# Substitutions at the interface of an antibody Fv designed against PrtN

The starting design was an antibody Fv whose heavy chain (HC) and light chain (LC) lay across an arginine-rich surface of helices and loops on the pyocin activator protein PrtN from Sphingomonadales. All structures were modelled, and effects on binding were computed from them rather than measured.

Target: MHINRLVERFLREQNLPPTKFGRLAARDPRLVLDMRMGREVRPEMEVKLRQYIASYHEAAAAERNKAA

Starting design: VH: QVQLVQSGAEVKKPGASVKVSCKASGYTDINAYMHWVRQAPGQGLEWMGYIFPADGYTKYAQNFQDRVTMTRDTSISTAYMELSRLRSDDTAVYYCAREGFDDDTDPFLVYWGQGTTVTVSS VL: DIVMSQSPSSLSASVGDRVTITCKSSQSIYEELDDEDFLAWYQQKPGKSPKLLIYWASSLQSGVPDRFSGSGSGTDFTLTISSLQPEDFATYYCQQTLKGYTFGQGTKLEIK

Predicted starting complex, target first:
Amino acid sequence: MHINRLVERFLREQNLPPTKFGRLAARDPRLVLDMRMGREVRPEMEVKLRQYIASYHEAAAAERNKAA
Amino acid sequence: QVQLVQSGAEVKKPGASVKVSCKASGYTDINAYMHWVRQAPGQGLEWMGYIFPADGYTKYAQNFQDRVTMTRDTSISTAYMELSRLRSDDTAVYYCAREGFDDDTDPFLVYWGQGTTVTVSS
Amino acid sequence: DIVMSQSPSSLSASVGDRVTITCKSSQSIYEELDDEDFLAWYQQKPGKSPKLLIYWASSLQSGVPDRFSGSGSGTDFTLTISSLQPEDFATYYCQQTLKGYTFGQGTKLEIK
């Protein structure tokens, strides 16, 4: 899946502000808004974003298991 | 407490280039966007573009795309704006402005330099 | 690109007056997930750099008097000065930051 689609789906699913995601995942609060405007994501940044999303899901799964 | 200090006034002839510097002091963070905004005499504010100091990413306003270059030197907390092929209608005050960072005010322009007057005359 | 249109272009008012300045964007500047309008208002006094007054359409910047307020959403925004003071003589600009960065053309406020 293209990184732009992955990020946009993730934000919608998690109800996460684009500016907050950019800040947390990349220390770049404009990242998502600029991606919407055609910024190319370099391979190193793409890895960072995919790792952030994966870590987010792992943390969420761990939290659900504690509540169960 | 962030302060932005810009280089001094410039007088240029048509066809020349100008490079304006903007040095940040106080709390400096390479993840805070630096913008350039100009204002012609008696006119409004015109956004020119920005640079992200951490990695050098730039975005330029469409009408400056082929004449402007924004750079930075993070070791001295300084951003630069270079405008080439100057015309008389580039006569303006050029401001640097920094976004708020890690607070409620990003992505808005909280800190402004004092402005640099660039006069382009034949 | 998003065009920001301010009105009026200039006005004269007396100390104590309530002043209203409007700003209209050519497209919505509301972002659903942020649940915010990406709009700021700036004040610029003659010979000075601009100063941020209002961010996120209605949030008051630190150190700005509470006679300044912002309202609106989507495409239509208003800056209000509830009781005009002599130091409010300035030009006011709106700005959108959702899709690029665009300033309105400015509103010059003159004190009678």
């Amino acid at each position: 899946m293209h990184i732009n689609r992955l990020v946009e789906r993730f934000l919608r699913e998690q109800n996460l502000p684009p500016t907050k995601f950019g800040r947390l995942a990349a220390r770049d609060p404009r990242l998502v808004l600029d991606m919407r405007m055609g910024r190319e994501v370099r391979p190193e940044m793409e890895v960072k974003l995919r790792q952030y999303i994966a870590s987010y899901h792992e943390a969420a799964a761990a939290e659900r298991n504690k509540a169960a | 407490q962030v302060q932005l200090v810009q280089s001094g006034a410039e007088v240029k002839k048509p066809g020349a280039s100008v490079k304006v510097s903007c040095k940040a002091s106080g709390y400096t963070d390479i993840n805070a966007y630096m913008h350039w905004v100009r204002q012609a005499p008696g006119q409004g504010l015109e956004w020119m573009g920005y640079i992200f100091p951490a990695d050098g990413y730039t975005k330029y306003a469409q009408n400056f795309q082929d004449r402007v270059t924004m750079t930075r030197d993070t070791s001295i907390s300084t951003a630069y704006m270079e405008l080439s092929r100057l015309r008389s209608d580039d006569t303006a005050v050029y401001y640097c402005a920094r976004e708020g960072f890690d607070d409620d005010t990003d992505p808005f322009l909280v800190y402004w330099g004092q402005g640099t007057t660039v006069t382009v005359s034949s | 690109d998003i065009v920001m249109s301010q009105s009026p272009s200039s006005l004269s008012a007396s100390v104590g007056d309530r002043v209203t300045i409007t700003c209209k964007s050519s497209q919505s500047i509301y972002e659903e997930l942020d649940d915010e309008d990406f709009l700021a208002w700036y004040q610029q006094k003659p010979g000075k750099s601009p100063k941020l007054l209002i961010y996120w359409a209605s949030s008051l910047q630190s150190g700005v008097p509470d006679r300044f307020s912002g309202s609106g959403s989507g495409t239509d925004f208003t800056l209000t000065i509830s009781s005009l003071q002599p130091e409010d003589f300035a030009t006011y600009y709106c700005q959108q930051t959702l899709k690029g960065y665009t300033f309105g053309q400015g509103t010059k406020l003159e004190i009678k």

With each chain numbered sequentially, HC Tyr33 and Phe52 met target Asp28, HC Tyr50 and Tyr57 met target Asp34, and HC Asn31 rested against target Arg27. Salt bridges joined HC Asp55 to target Arg39, HC Asp106 to target Arg23, and LC Glu31 to target Arg36. LC Leu33, Asp34 and Phe38 covered a patch comprising target Leu11, Pro17, Pro18, Thr19 and Leu33, while LC Lys99 lay against target Met37. The chains converged on target Arg30 through HC Tyr33, LC Thr97 and LC Tyr101.

Each variant was compared with the parent, the best design at that point.

## 1. HC D29W

HC D29W was predicted to weaken binding. The CDR-H1 aspartate had only grazed target Arg27, and the tryptophan variant could not be placed reliably on the target. With so little contact to lose, the cost may have come from fitting a bulky ring into the loop.

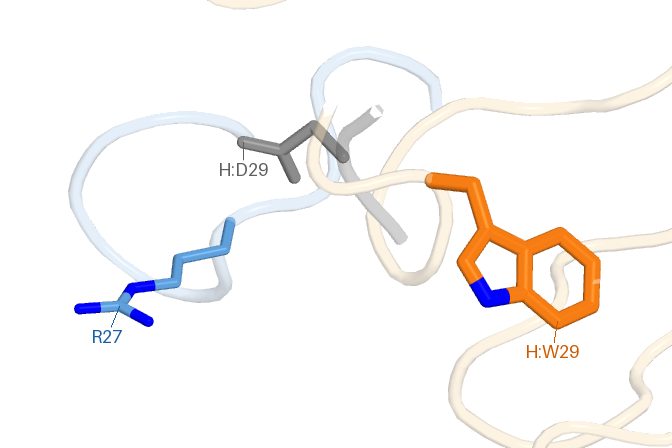
HC D29W near target Arg27, with the old side chain in gray, the new one in orange and the target residue in blue. Here and below, any dashes link polar atoms that lie close in one sampled model; the description keeps to bonds found in a majority of the models.

## 2. LC L33Q

LC L33Q underperformed the parent in silico. The CDR-L1 leucine had nestled against target Leu11 and Pro18, whereas glutamine left the binding mode uncertain. A polar amide was probably a poor match for these nonpolar neighbours.

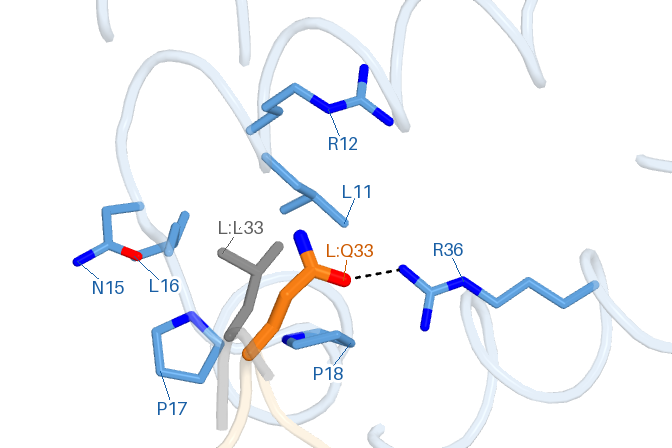
LC L33Q among target residues including Leu11, Asn15 and Pro18.

## 3. HC D29T

Predicted binding was essentially unchanged by HC D29T, and the parent was retained. Threonine made no persistent target contact, suggesting that neither the aspartate's charge nor its marginal approach to target Arg27 contributed much.

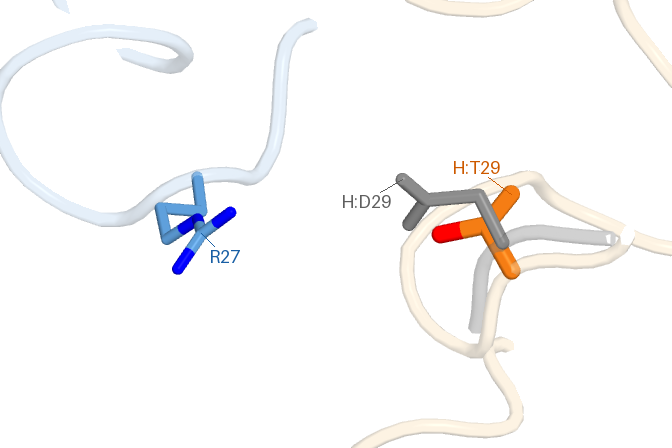
HC D29T beside target Arg27.

## 4. LC E31W

LC E31W produced a large predicted loss. The CDR-L1 glutamate had leaned on target Pro18 and formed a salt bridge with target Arg36, and no dependable arrangement emerged with tryptophan. Losing the charge pair was a plausible cause, although its effect could not be separated from that of the added bulk.

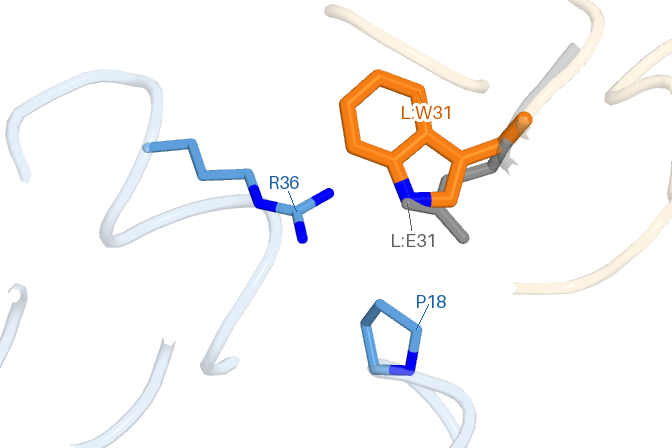
LC E31W laid onto the parent's pose, with target Pro18 and Arg36.

## 5. HC D29R

HC D29R performed on a par with the parent in silico and was not adopted. The faint contact with target Arg27 gave way to no consistent contact. Tolerance of a charge reversal suggested that tryptophan's difficulty here lay in its shape or hydrophobicity.

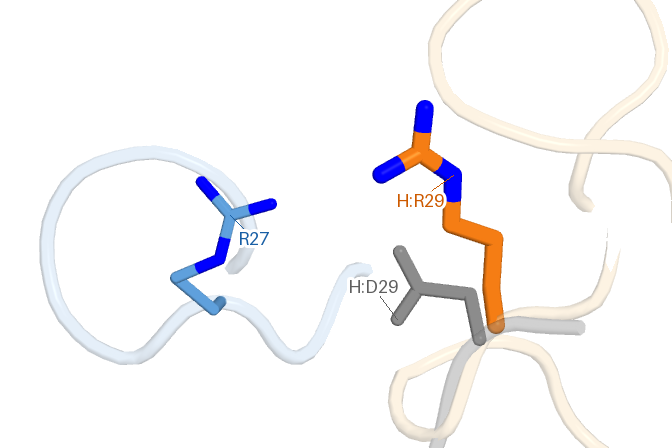
HC D29R beside target Arg27.

## 6. LC L33W

LC L33W was expected to hurt binding severely. Leucine's fit against target Leu11 and Pro18 was replaced by a complex too uncertain to interpret. Hydrophobicity alone appeared insufficient at this site, where the broad indole ring may have lacked room.

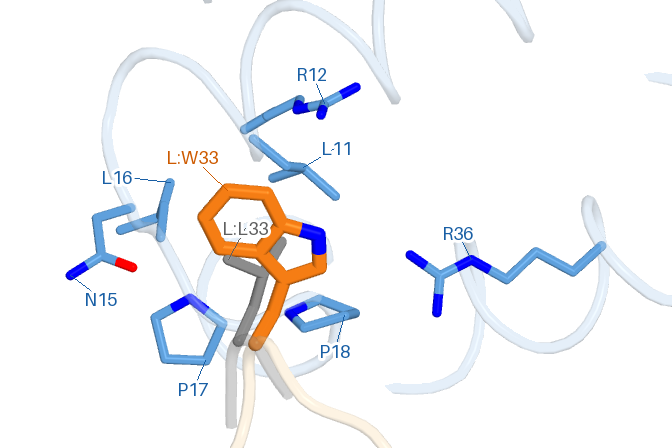
LC L33W with the target surface around Leu11, Pro18 and Arg36.

## 7. LC L33Y

A predicted loss followed LC L33Y. The tyrosine variant had no well-defined placement, so nothing could be said to replace leucine's contacts with target Leu11 and Pro18. The patch seemed to suit a branched aliphatic side chain better than a flat aromatic one.

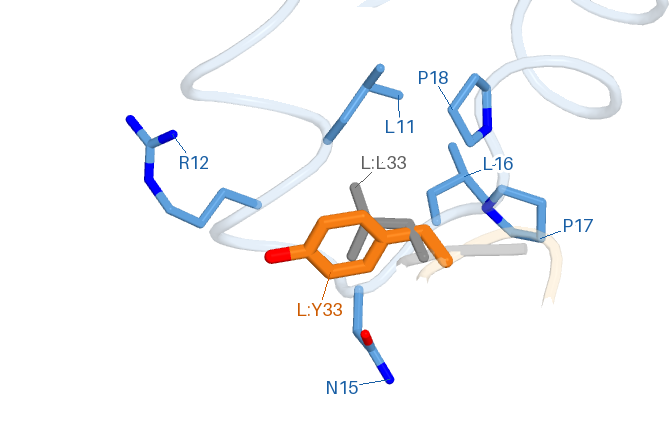
LC L33Y near target Leu11, Arg12 and the stretch from Asn15 to Pro18.

## 8. LC L33N

LC L33N was predicted to weaken binding, leaving the starting design as the parent. Asparagine approximated leucine's size but offered target Leu11 and Pro18 a polar group, and its contacts could not be assigned reliably. Together, the substitutions here implied that both shape and nonpolar character mattered.

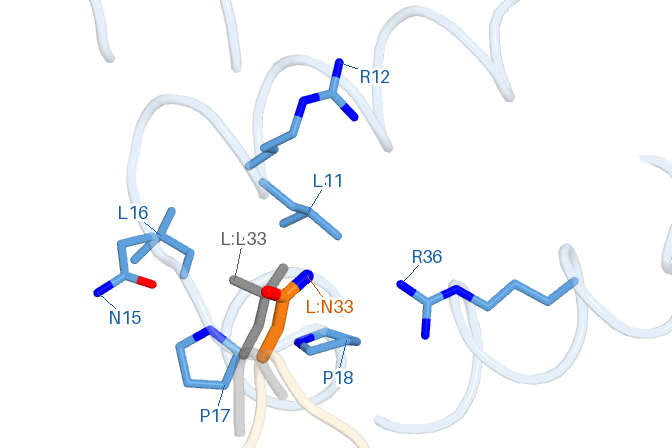
LC L33N among target residues including Leu11, Pro18 and Arg36.

## 9. HC E99T

HC E99T outperformed the parent in silico by a wide margin and replaced it. The CDR-H3 glutamate had only brushed target Arg30, and threonine held no lasting target contact. Elsewhere, HC Asp103 gained packing and a salt bridge with target Arg23, while HC Asp55 came close to the like-charged target Asp28.

The benefit was therefore probably indirect. Removing a poorly paired charge at the base of CDR-H3 may have let the loop settle more favorably.

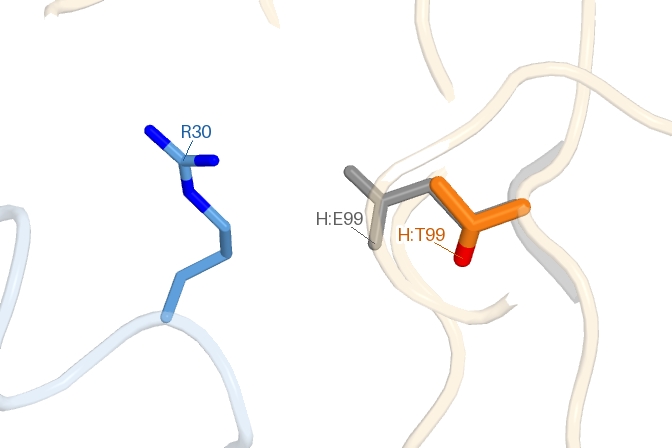
HC E99T near target Arg30.

## 10. LC T97V

LC T97V was predicted to be neutral and was not kept. Threonine and valine both hydrogen-bonded to target Arg30 through the CDR-L3 backbone, which likely explained why the side-chain hydroxyl was dispensable. HC Tyr57 regained a contact with target Asp34 that the parent lacked, without evident benefit.

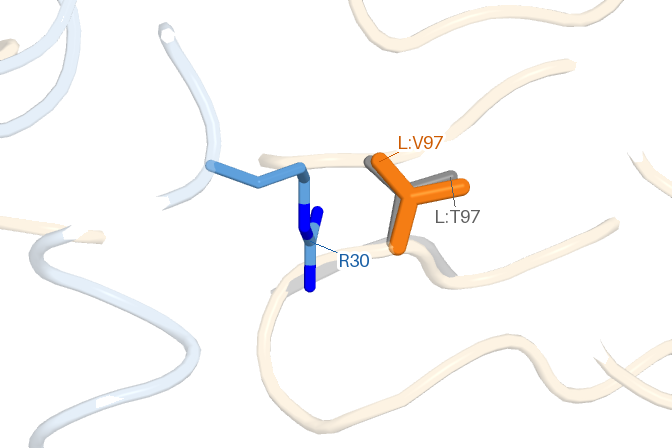
LC T97V beside target Arg30.

## 11. HC D103K

HC D103K was predicted to strengthen binding and was carried forward with HC E99T. The CDR-H3 aspartate had lain against target Arg23 and formed a salt bridge with it, whereas lysine scarcely reached that residue. Meanwhile, the close approach of HC Asp55 to target Asp28 disappeared. Relief of that repulsion may have helped, but the local contacts did not explain why a positive charge was favored beside an arginine.

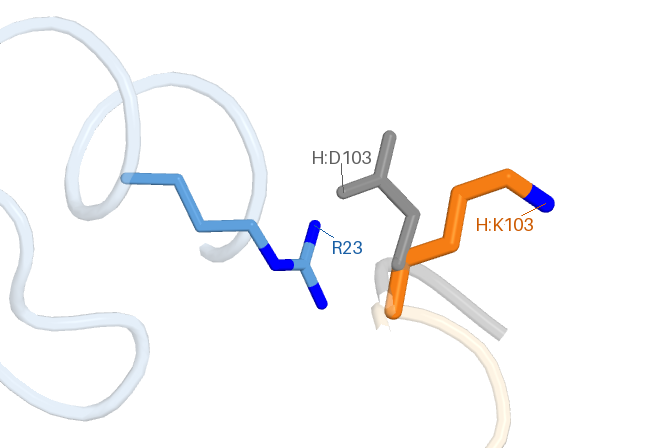
HC D103K beside target Arg23.

## 12. HC Y57M

The HC Y57M variant underperformed in silico and was set aside. Like the CDR-H2 tyrosine, methionine contacted target Arg39, although a flexible chain may have supported the flat guanidinium group less well than a ring. Farther away, the salt bridge from LC Glu32 to target Arg12 and the contact of LC Asp34 with target Pro18, both present in the parent, were lost. Their share in the outcome was unclear.

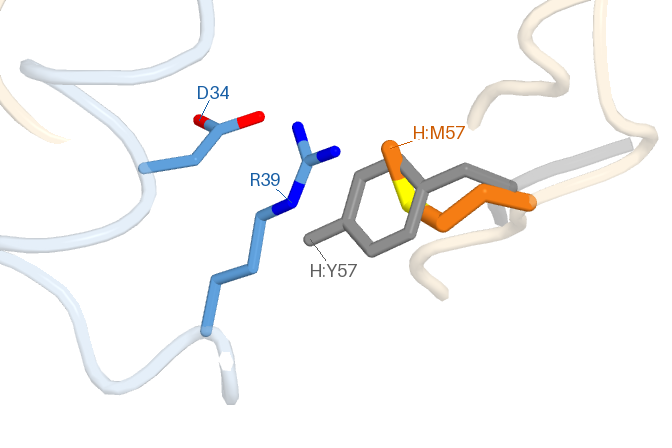
HC Y57M with target Asp34 and Arg39.

## 13. HC P107L

HC P107L gave a predicted gain and joined HC E99T and D103K in the parent. Proline at this CDR-H3 position had not engaged the target consistently, but leucine settled against target Pro29 and Arg30. The backbone of LC Leu98 gained a hydrogen bond to target Arg30 as LC Tyr101 lost its own.

The added nonpolar packing probably drove the gain, perhaps aided by a less constrained backbone. The pairings of LC Glu32 with target Arg12 and LC Asp34 with target Pro18 vanished here too, suggesting that neither was essential.

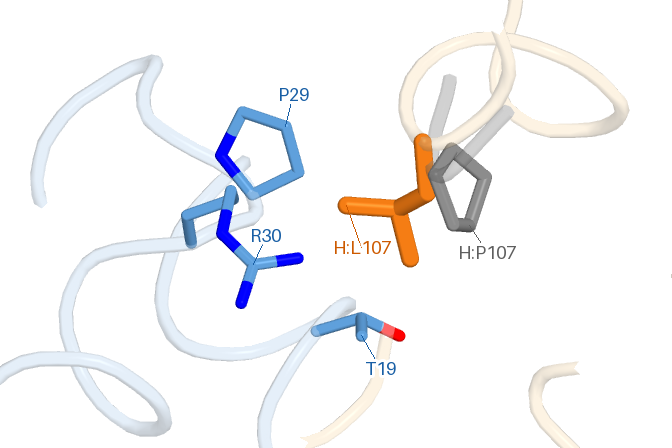
HC P107L with target Thr19, Pro29 and Arg30.

## 14. LC K99F

LC K99F made little difference to predicted binding, and the parent stood. Both side chains reached from CDR-L3 to target Met37, so lysine's hydrocarbon stem may already have supplied enough nonpolar surface. Neighbouring LC Leu98 exchanged its backbone hydrogen bond to target Arg30 for contact with target Leu33.

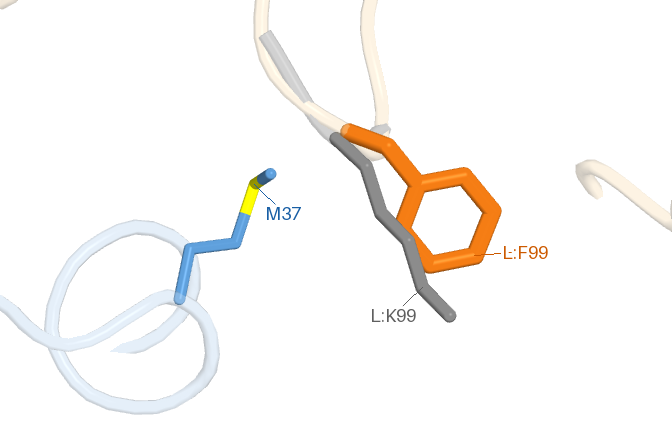
LC K99F beside target Met37.

## 15. HC Y33H

HC Y33H was expected neither to help nor to hurt, and was not adopted. Histidine preserved the CDR-H1 tyrosine's hydrogen bond to target Asp28 and its contact with target Arg30. Packing against that aspartate lapsed, as did the backbone bond from LC Leu98 to target Arg30, but the smaller polar ring apparently did enough.

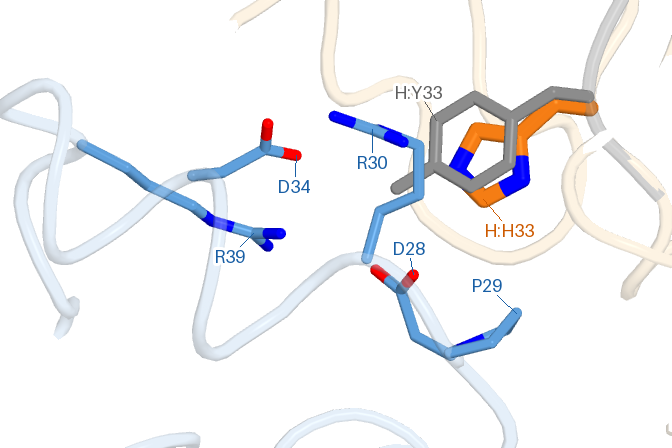
HC Y33H among target residues including Asp28, Pro29 and Arg30.

## 16. LC D34E

LC D34E roughly matched the parent in silico and was not carried forward. The CDR-L1 aspartate had touched target Pro17 and Thr19 and hydrogen-bonded to the latter. Glutamate kept these interactions and added contact with target Pro18 and a hydrogen bond to the backbone of target Thr19. The cost of ordering a longer side chain may have offset the additions.

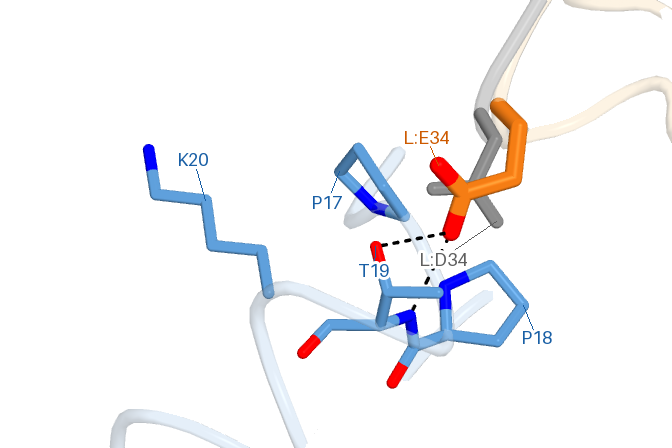
LC D34E with target Pro17, Pro18, Thr19 and Lys20.

## 17. HC N31D

No appreciable change in binding was predicted for HC N31D, so the parent remained. Aspartate kept the CDR-H1 asparagine's contact with target Arg27 and added a salt bridge to it. The attraction may have done little more than repay the cost of displacing water from the charges.

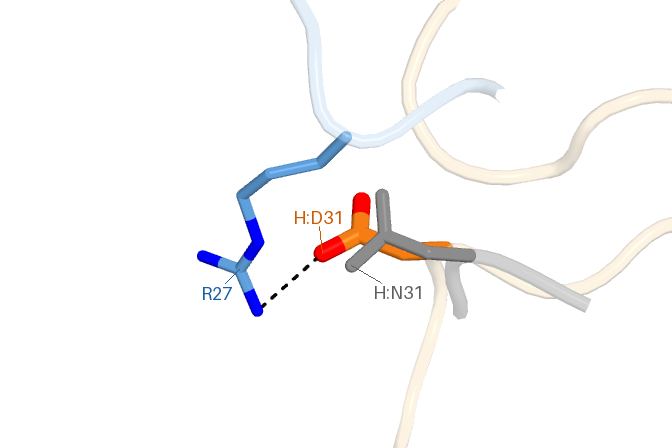
HC N31D beside target Arg27.

## The best design and what the predictions favored

The best design carried HC E99T, D103K and P107L, all in CDR-H3, and far outperformed the starting design in silico. Its interface was modelled with confidence, and in it HC Lys103 lay against target Arg23 and hydrogen-bonded to it through the binder's backbone.

Final design: VH: QVQLVQSGAEVKKPGASVKVSCKASGYTDINAYMHWVRQAPGQGLEWMGYIFPADGYTKYAQNFQDRVTMTRDTSISTAYMELSRLRSDDTAVYYCARTGFDKDTDLFLVYWGQGTTVTVSS VL: DIVMSQSPSSLSASVGDRVTITCKSSQSIYEELDDEDFLAWYQQKPGKSPKLLIYWASSLQSGVPDRFSGSGSGTDFTLTISSLQPEDFATYYCQQTLKGYTFGQGTKLEIK

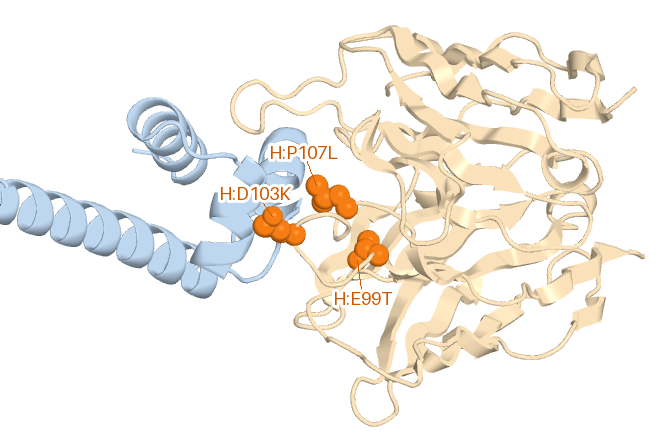
The final complex, with the target in pale blue, the binder in pale orange and side chains that differ from the start as orange spheres.

On the LC side, the predictions favored a medium-sized aliphatic residue, LC Leu33, against target Leu11 and Pro18, and an acidic residue, LC Glu31, opposite target Arg36. On the HC side, they favored the aromatic HC Tyr57 against target Arg39 and the aliphatic HC Leu107 against target Pro29 and Arg30. Small, neutral HC Thr99 and basic HC Lys103 were preferred to acidic residues, possibly for indirect reasons.

Either tyrosine or histidine at HC position 33 supplied a hydrogen-bonding ring for target Asp28, and LC positions 34, 97 and 99 accepted substitutions that preserved their contacts. HC Tyr50, Phe52, Asp55 and Asp106, with LC Phe38 and Tyr101, provided further aromatic contacts and salt bridges but were not varied.

The predictions argued against amides or aromatic rings at LC position 33, tryptophan at LC position 31 or HC position 29, and methionine at HC position 57. Despite the target's many arginines, they favored acidic side chains only at particular sites, and an extra salt bridge or hydrogen bond did not by itself ensure a predicted gain.